# Fitting a nanobody to a thioredoxin domain-containing protein

A surface that mixes charges, exposed backbone and hydrophobic patches poses a difficult chemical problem: a binder must cover the nonpolar groups while supplying partners for the polar groups it removes from water. The site studied here, on a thioredoxin domain-containing protein from Alphaproteobacteria, was such a surface. All structures and outcomes below were predicted computationally, and none was tested by experiment.

Target sequence, possibly one domain of the protein: MYLILKIFLFCLLTYNSISKEEFKSNSKLELLIEEYLLNNPEIIIKSLENYRNKQEAKIEEESKYFINDYYDRKIYETLPYTGNTSAQIVVTEFIDYNCGYCKKTLKVINELLRRNNNIKVVFIDFPILSETSYTAAKAALAAFEQDAYFEFHTELLTGNRDFSKSFIIDLAKKLKLDVKKFKEDMESSLISEKLEKNIKFARDLSIKGTPSFIIKKKVHPGAYDLKKLEEIIKNN

Starting nanobody: EVKLVESGGGLVQPGGSLRLSCAASGSLFSFNAIGWYRQTPGKQRDLVADINSFSITIYGDSVKGRFTISRDNTKNTVYLQMNSLKPEDTAVYYCYGWLRQSPPYWGQGTQVTVSS

A model of the two together, with the target as the first chain:
């Protein structure tokens, strides 16, 4: 309603004043801009959205090399997984065992795999939330060395979030793992190097949180319900 | 508003050492991780090292064993000790601050040149 009057005043001031009193017109212009933005806060919201979209597009372009390398060298074949071993569709999940949405995502992943026999889900342990996240990630990777990754993964997400060393050892015993090997693997250079590679890969992709997904060469941050996850898989 | 400022770059002979510093204008506790990438013209950026708020460190394969990252929270400064430098370490080194909820913060970069 008053925008037309402010535009008219702005045009009048800038058109006649800029060529003669450059220093003063900057001060008046700043006041007009401030008043316009205060009266039209949705433009600030839209400007922030445009900025975020530009940053996301830049990150996507910069991470394209690393995503292509992941698929071209089939690096996902070296990672823990669940689902059909012959599946053509690879869903990669970045996970931290202290992440609450990762627990909900486990239910979605189980239902996705029940409904779709051409999908496998690959896990990248990405411990970012606490020091016990590292302990849990090392334990899951130690269980991977004994072909028990997904069983251990499930227990970590559905059980008590204690992640003390005694809890982790008791879980290995419950799953009937070789406990001596499990303890040795948790402290091994092999597993620390796998975890470093996971963290480096997430950094290279600018992945900020968990869960995050790679589906058909694209990063999808956040948690998704089953319908949305199936749409992402179908439409790519 | 947090800014990251690198210092300590320069020219060094092969086998030599440099120490890079990255000073934050705000608290380092604001970052979930802080560290360095490096880049040579025409090549992909290469993660050198970072350290998280729990003092857990990661290193790139090409620098592991030669470089050490450390943090001084009282000075809001992260250090990269670079030993046994090689000509292939020549790059612009960028400090970055990693955050879960926003784009990373980047410093302006500091040149490291390893040359006889």
């Amino acid at each position: 309603m008053y925008l037309i009057l402010k535009i008219f005043l702005f045009c009048l001031l800038t058109y006649n004043s800029i060529s003669k009193e450059e220093f003063k017109s900057n001060s008046k212009l700043e006041l007009l801009i401030e008043e316009y933005l205060l009266n039209n806060p949705e433009i600030i919201i839209k400007s922030l959205e445009n900025y975020r979209n530009k940053q996301e597009a830049k990150i996507e372009e910069e991470s394209k090399y690393f995503i292509n390398d992941y698929y071209d060298r089939k690096i996902y074949e070296t990672l823990p997984y669940t689902g059909n071993t012959s599946a053509q569709i690879v869903v990669t999940e970045f996970i931290d065992y202290n992440c609450g949405y990762c627990k909900k995502t486990l239910k979605v992943i189980n239902e996705l795999l029940r409904r779709n026999n051409n999908i496998k889900v690959v896990f990248i342990d990405f411990p970012i939330l606490s020091e016990t996240s590292y302990t849990a990630a090392k334990a899951a990777l130690a269980a991977f060395e004994q072909d028990a990754y997904f069983e251990f993964h499930t227990e970590l997400l559905t059980g008590n979030r204690d992640f003390s060393k005694s809890f982790i050892i008791d879980l290995a015993k419950k799953l009937k793992l070789d406990v001596k090997k499990f303890k040795e693997d948790m402290e091994s250079s092999l597993i620390s190097e796998k975890l470093e590679k996971n963290i480096k890969f997430a950094r290279d992709l600018s992945i900020k949180g968990t869960p995050s997904f790679i589906i058909k060469k694209k990063v999808h941050p956040g948690a998704y319900d089953l319908k949305k996850l199936e749409e992402i898989i179908k439409n790519n | 508003e947090v800014k990251l400022v690198e210092s300590g770059g320069g020219l060094v002979q092969p086998g030599g050492s440099l120490r890079l510093s990255c000073a934050a204008s705000g608290s380092l506790f604001s970052f979930n991780a802080i560290g360095w990438y490096r880049q040579t013209p025409g090549k992909q950026r290469d993660l050198v090292a970072d350290i998280n708020s729990f003092s857990i460190t990661i290193y790139g394969d090409s620098v592991k064993g030669r470089f050490t990252i450390s943090r001084d929270n009282t000075k809001n400064t992260v250090y990269l000790q670079m030993n046994s430098l090689k000509p292939e370490d020549t790059a612009v080194y960028y400090c970055y601050g990693w955050l879960r909820q926003s784009p990373p913060y980047w410093g302006q970069g500091t040149q490291v040149t390893v040359s006889s």

Residues were numbered sequentially along each chain, without an antibody numbering scheme. The nanobody initially met the target through its framework and two binding loops, CDR2 and CDR3. Each variant carried one mutation and was compared with the baseline, the best design up to that point.

## R to L at position 100

R100, in the binder's CDR3, lay against target K208. In this binder, leucine was predicted to boost binding, and the variant became the baseline. L100 contacted target I128, while binder Q101 gained a backbone-to-backbone hydrogen bond with target K208 and binder P104 met target S206. Removing a positive charge beside a lysine may have let the loop settle closer.

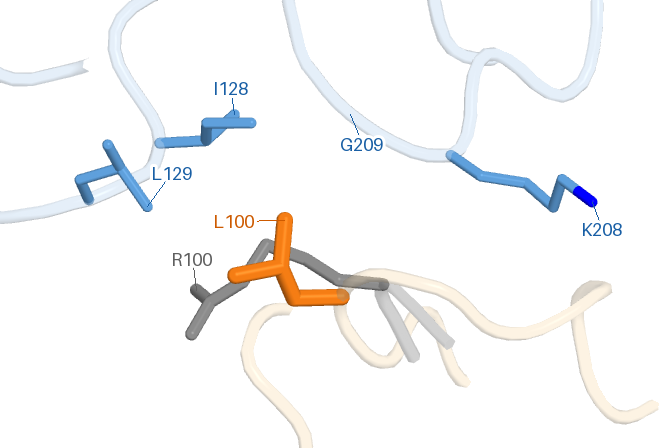
R to L at position 100, with the old side chain in gray, the new one in orange, and target I128, L129, K208 and G209 in blue. Throughout, dashed lines are the polar contacts of just the one model drawn; a bond that most other predictions lack is treated as absent in the text.

## I to L at position 58

In CDR2, I58 rested on target E196 and I199. The leucine variant showed much poorer predicted binding and was discarded. It could not be placed reliably on the target. Since the two residues are isomers, the branching of the side chain probably mattered.

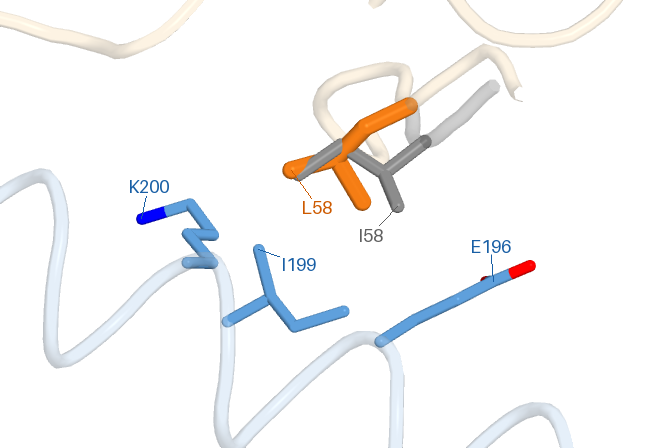
I to L at position 58, beside target E196, I199 and K200.

## S to D at position 102

S102 of CDR3 only grazed target K208. With aspartate substituted, modelled binding was greatly reduced, so serine stayed. D102 made a backbone hydrogen bond to K208, but the binder lost the hydrogen bonds from W98 and Q101 to the target backbone, along with a salt bridge from R45 to target E62. The new charge may have displaced the loop despite the nearby lysine.

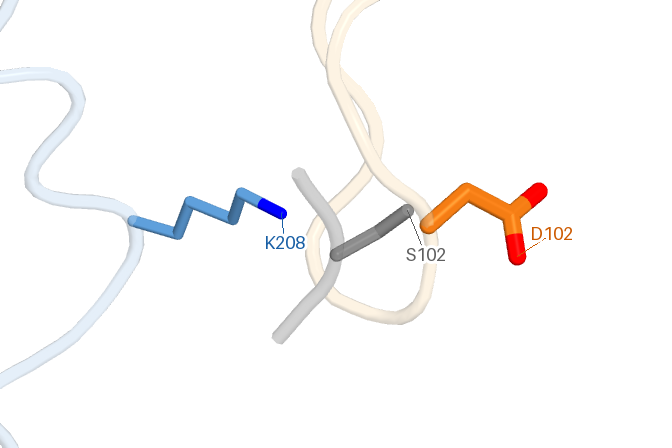
S to D at position 102, beside target K208.

## F to W at position 54

The CDR2 residue F54 touched target S130 and E131. Introducing tryptophan was predicted to weaken binding sharply, and phenylalanine was retained. No dependable bound arrangement emerged, possibly because the larger indole did not fit against this stretch of the target.

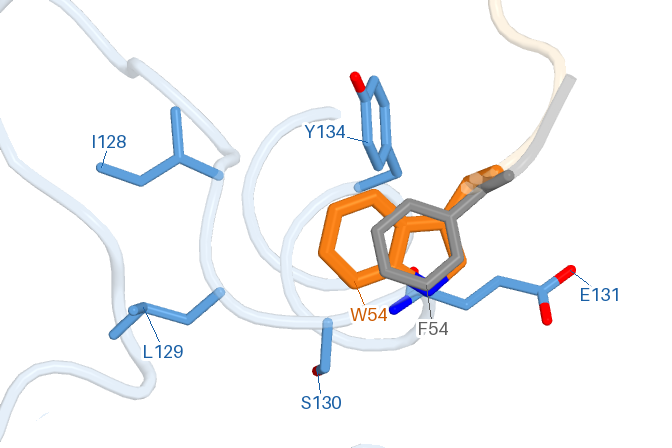
F to W at position 54, laid onto the earlier design's pose near target L129, S130 and E131.

## W to V at position 98

W98 in CDR3 contacted target F126, I128, R203 and K208 and hydrogen-bonded to the backbone of I207. Valine appeared to leave computed affinity lower and was not adopted. Of those partners, V98 kept only K208. Binder D50 and S102 gained contacts, but binder N52 and Q101 lost hydrogen bonds. A small aliphatic group presumably could replace neither the indole's broad face nor its hydrogen-bond donor.

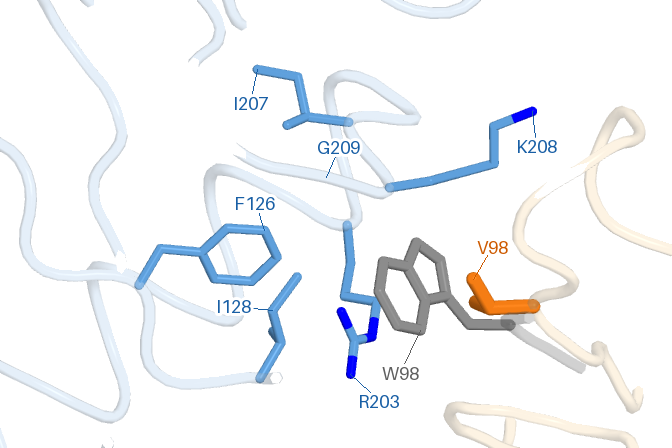
W to V at position 98, among target F126, I128, R203, I207 and K208.

## I to R at position 56

I56 of CDR2 leaned on target Y134. With arginine in place, the binder was predicted to outperform the baseline, and the mutation was carried forward. R56 preserved the Y134 contact and added a salt bridge to target E131, while binder W98 gained packing against target I207. Arginine likely suited the site because its long stem could cover the ring while its charged tip reached the carboxylate.

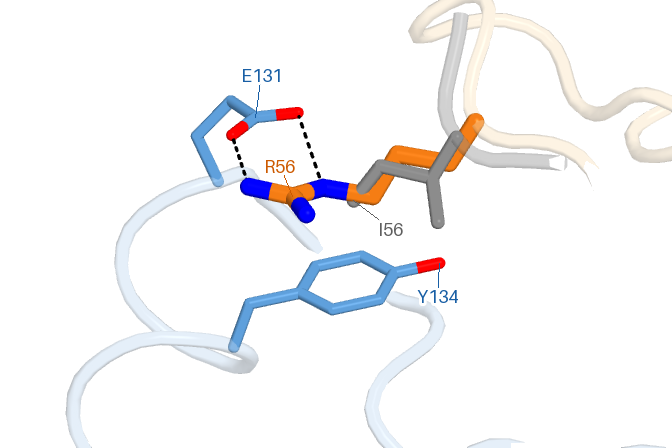
I to R at position 56, beside target E131 and Y134.

## P to H at position 104

P104, late in CDR3, sat against target S206. In this binder, histidine reduced predicted binding, so proline remained. H104 still touched S206, but the neighbouring P103 lost contact with target Q55, suggesting that proline's restricted backbone helped to position the loop.

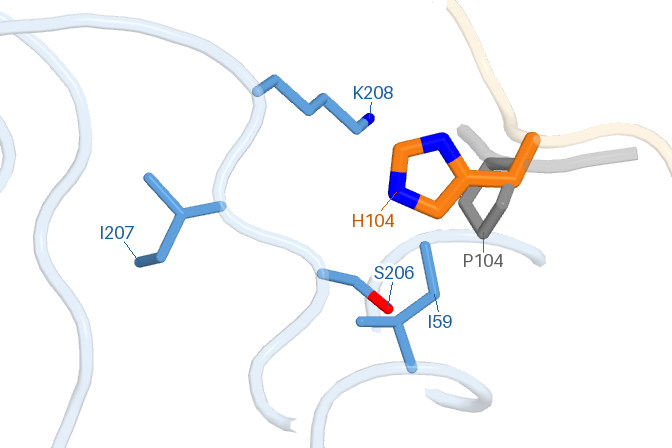
P to H at position 104, with target I59, S206, I207 and K208.

## F to Y at position 54

In the current baseline, F54 of CDR2 lay along target L129 and S130. The tyrosine variant showed poorer modelled binding and was set aside. Y54 kept the S130 contact and hydrogen-bonded to the L129 backbone, while binder P103 parted from target Q55. The new bond may not have repaid the cost of accommodating the hydroxyl. As with tryptophan, a larger, more polar ring seemed less suitable.

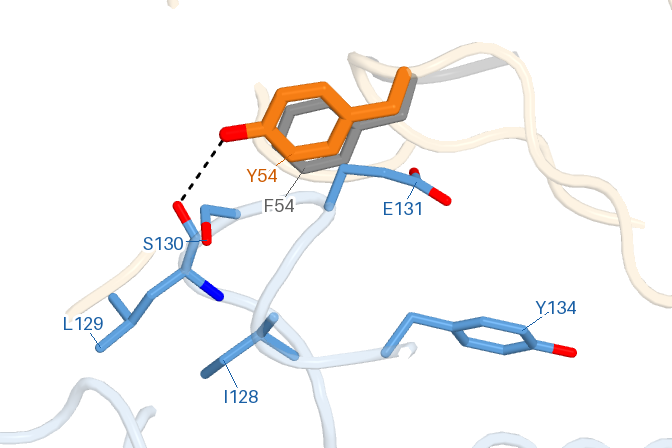
F to Y at position 54, near target L129, S130 and E131.

## D to F at position 50

D50 in CDR2 formed a salt bridge with target R203. With phenylalanine there, predicted binding fell steeply, and the baseline stood. The complex had no well-defined geometry, plausibly because a bulky, uncharged ring had replaced the arginine's charge partner.

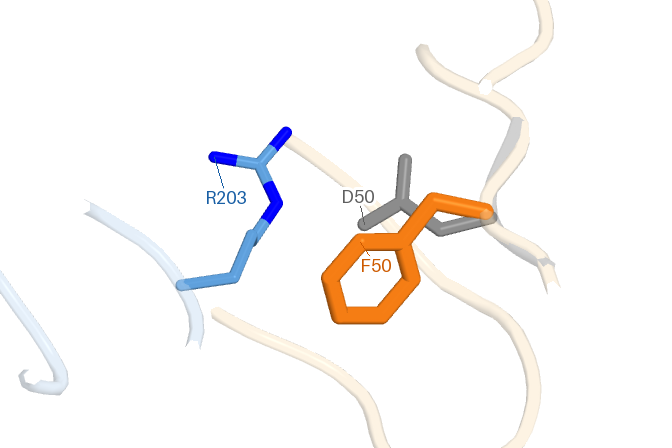
D to F at position 50, laid onto the earlier design's pose beside target R203.

## P to N at position 103

The CDR3 residue P103 contacted target Q55. When asparagine was introduced, computed binding improved, and this variant became the baseline. N103 rested on target I59, a helical turn further along, while binder W98 lost its packing against target I207. Greater backbone freedom may have helped, although the contacts did not clearly explain the gain.

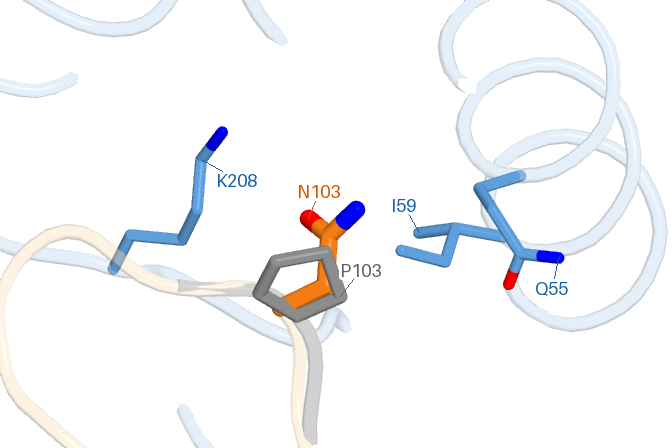
P to N at position 103, with target Q55, I59 and K208.

## A to L at position 33

A33, in CDR1, made only marginal contact with target R203. Leucine appeared to leave predicted affinity far lower, and alanine was kept. The variant's placement on the target was uncertain. The larger side chain may have crowded R203 or the binder residues around it.

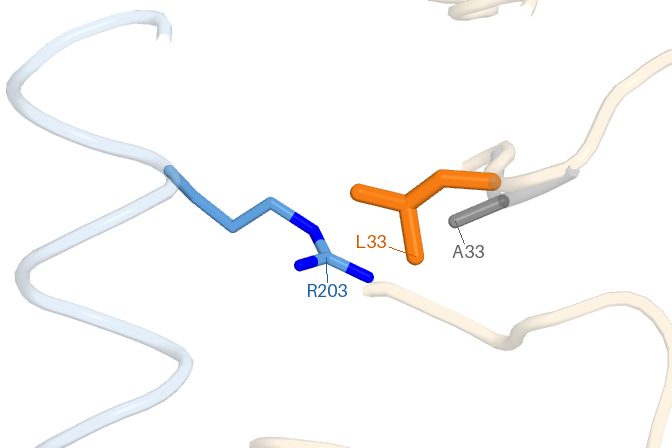
A to L at position 33, beside target R203.

## D to Y at position 50

D50 of CDR2 still paired with target R203. With tyrosine in its place, the binder was predicted to underperform the baseline by a wide margin, so aspartate stayed. No reliable complex was obtained. Both aromatic replacements thus pointed to a need for negative charge, small size or both.

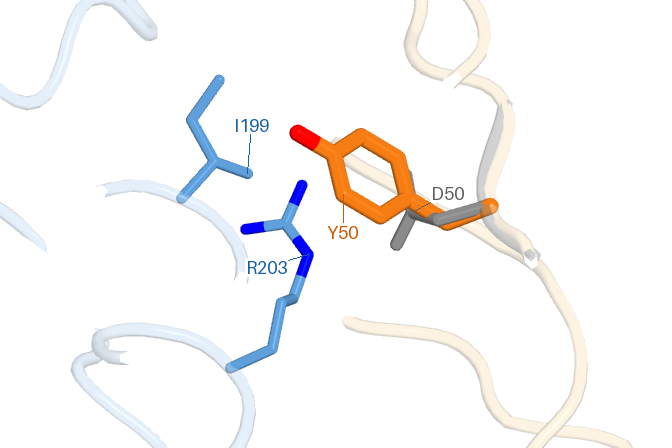
D to Y at position 50, laid onto the earlier design's pose next to target R203.

## Q to Y at position 101

Q101 in CDR3 shared a backbone-to-backbone hydrogen bond with target K208. In this binder, tyrosine did not appreciably alter predicted binding, and glutamine was retained. Y101 kept the bond and touched target G209, while binder L100 regained a lapsed contact with target I128. The position probably tolerated the exchange because its main interaction used the backbone.

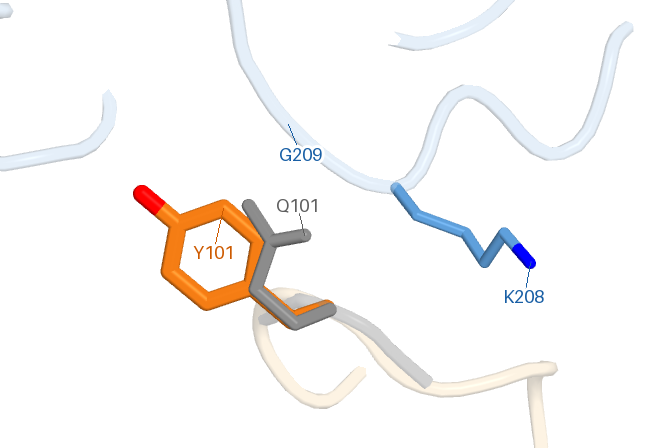
Q to Y at position 101, beside target K208 and G209.

## P to S at position 104

P104 of CDR3 continued to rest on target S206. The serine variant showed poorer computed binding and was dropped. S104 had no consistent target contact, and binder N103 lost target I59, although binder L100 met target I128. Both replacements of this proline therefore disturbed its neighbour, consistent with a role in shaping the loop.

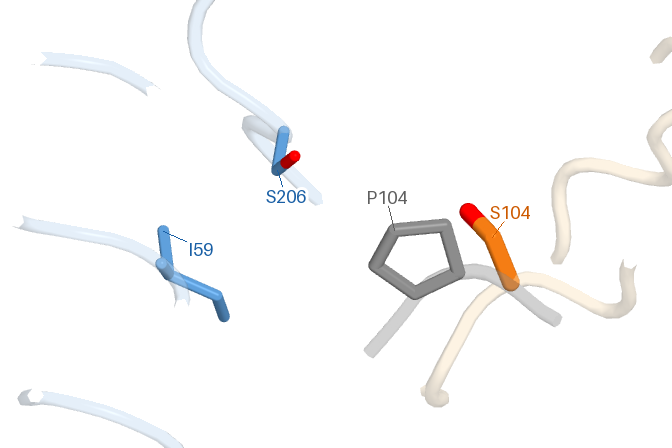
P to S at position 104, with target I59 and S206.

## Y to R at position 96

Y96, at the base of CDR3, lay against target R203. With arginine substituted, expected binding was reduced, and tyrosine remained. R96 hydrogen-bonded to target S206 and the R203 backbone, and binder N32 and L100 gained contacts with target I128. However, binder R45 lost its contacts with target F66 and the D204 backbone, and binder F54 lost target E131. A positive charge beside R203 may have shifted the interface at a cost the new bonds could not offset.

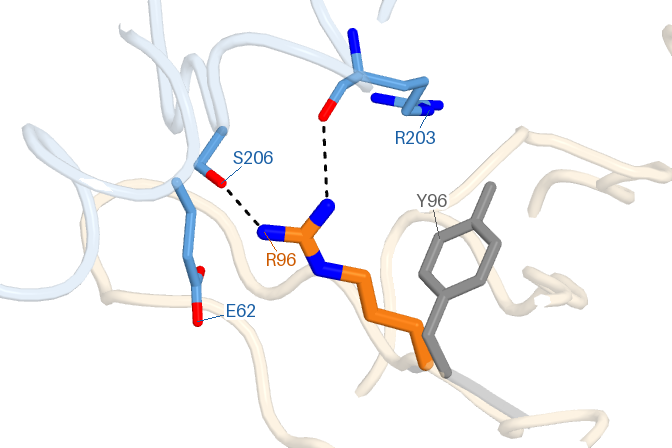
Y to R at position 96, with target E62, R203 and S206.

## The resulting design and the target's preferences

The best design combined R to L at position 100, I to R at position 56 and P to N at position 103. It was predicted to bind far better than the starting nanobody, and its interface was modelled with confidence.

Final sequence: EVKLVESGGGLVQPGGSLRLSCAASGSLFSFNAIGWYRQTPGKQRDLVADINSFSRTIYGDSVKGRFTISRDNTKNTVYLQMNSLKPEDTAVYYCYGWLLQSNPYWGQGTQVTVSS

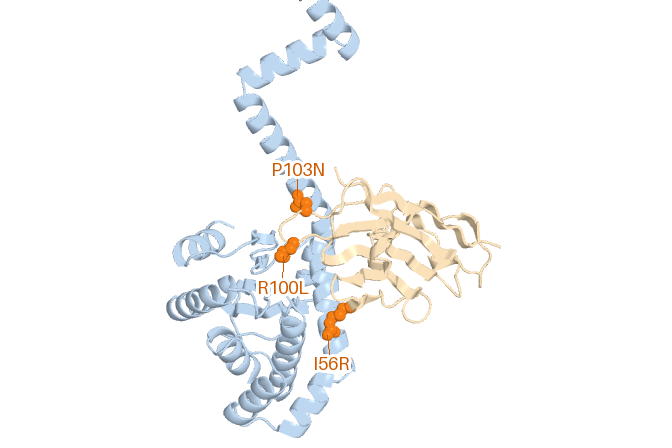
The whole final complex, with the target in pale blue, the binder in pale orange and the side chains that differ from the start as orange spheres.

The predictions favoured a binder that surrounded target R203 with aspartate at position 50, tyrosine at 96, tryptophan at 98 and a small residue at 33. Elsewhere in CDR2, they preferred phenylalanine at 54, isoleucine at 58 and, at 56, an arginine able to reach target E131. In CDR3 they favoured leucine over arginine at 100, asparagine at 103 and proline at 104, with the backbone of 101 bonded to target K208. Binder framework residues Y37, Q44, R45, L47 and K64 also contacted the target but were never varied.

The predictions disfavoured added bulk at binder positions 33, 50 and 54, altered branching at 58, arginine at 96, a small side chain at 98 and aspartate at 102. Several variants gained hydrogen bonds yet were predicted to bind less well, so a new contact had to be weighed against those it displaced.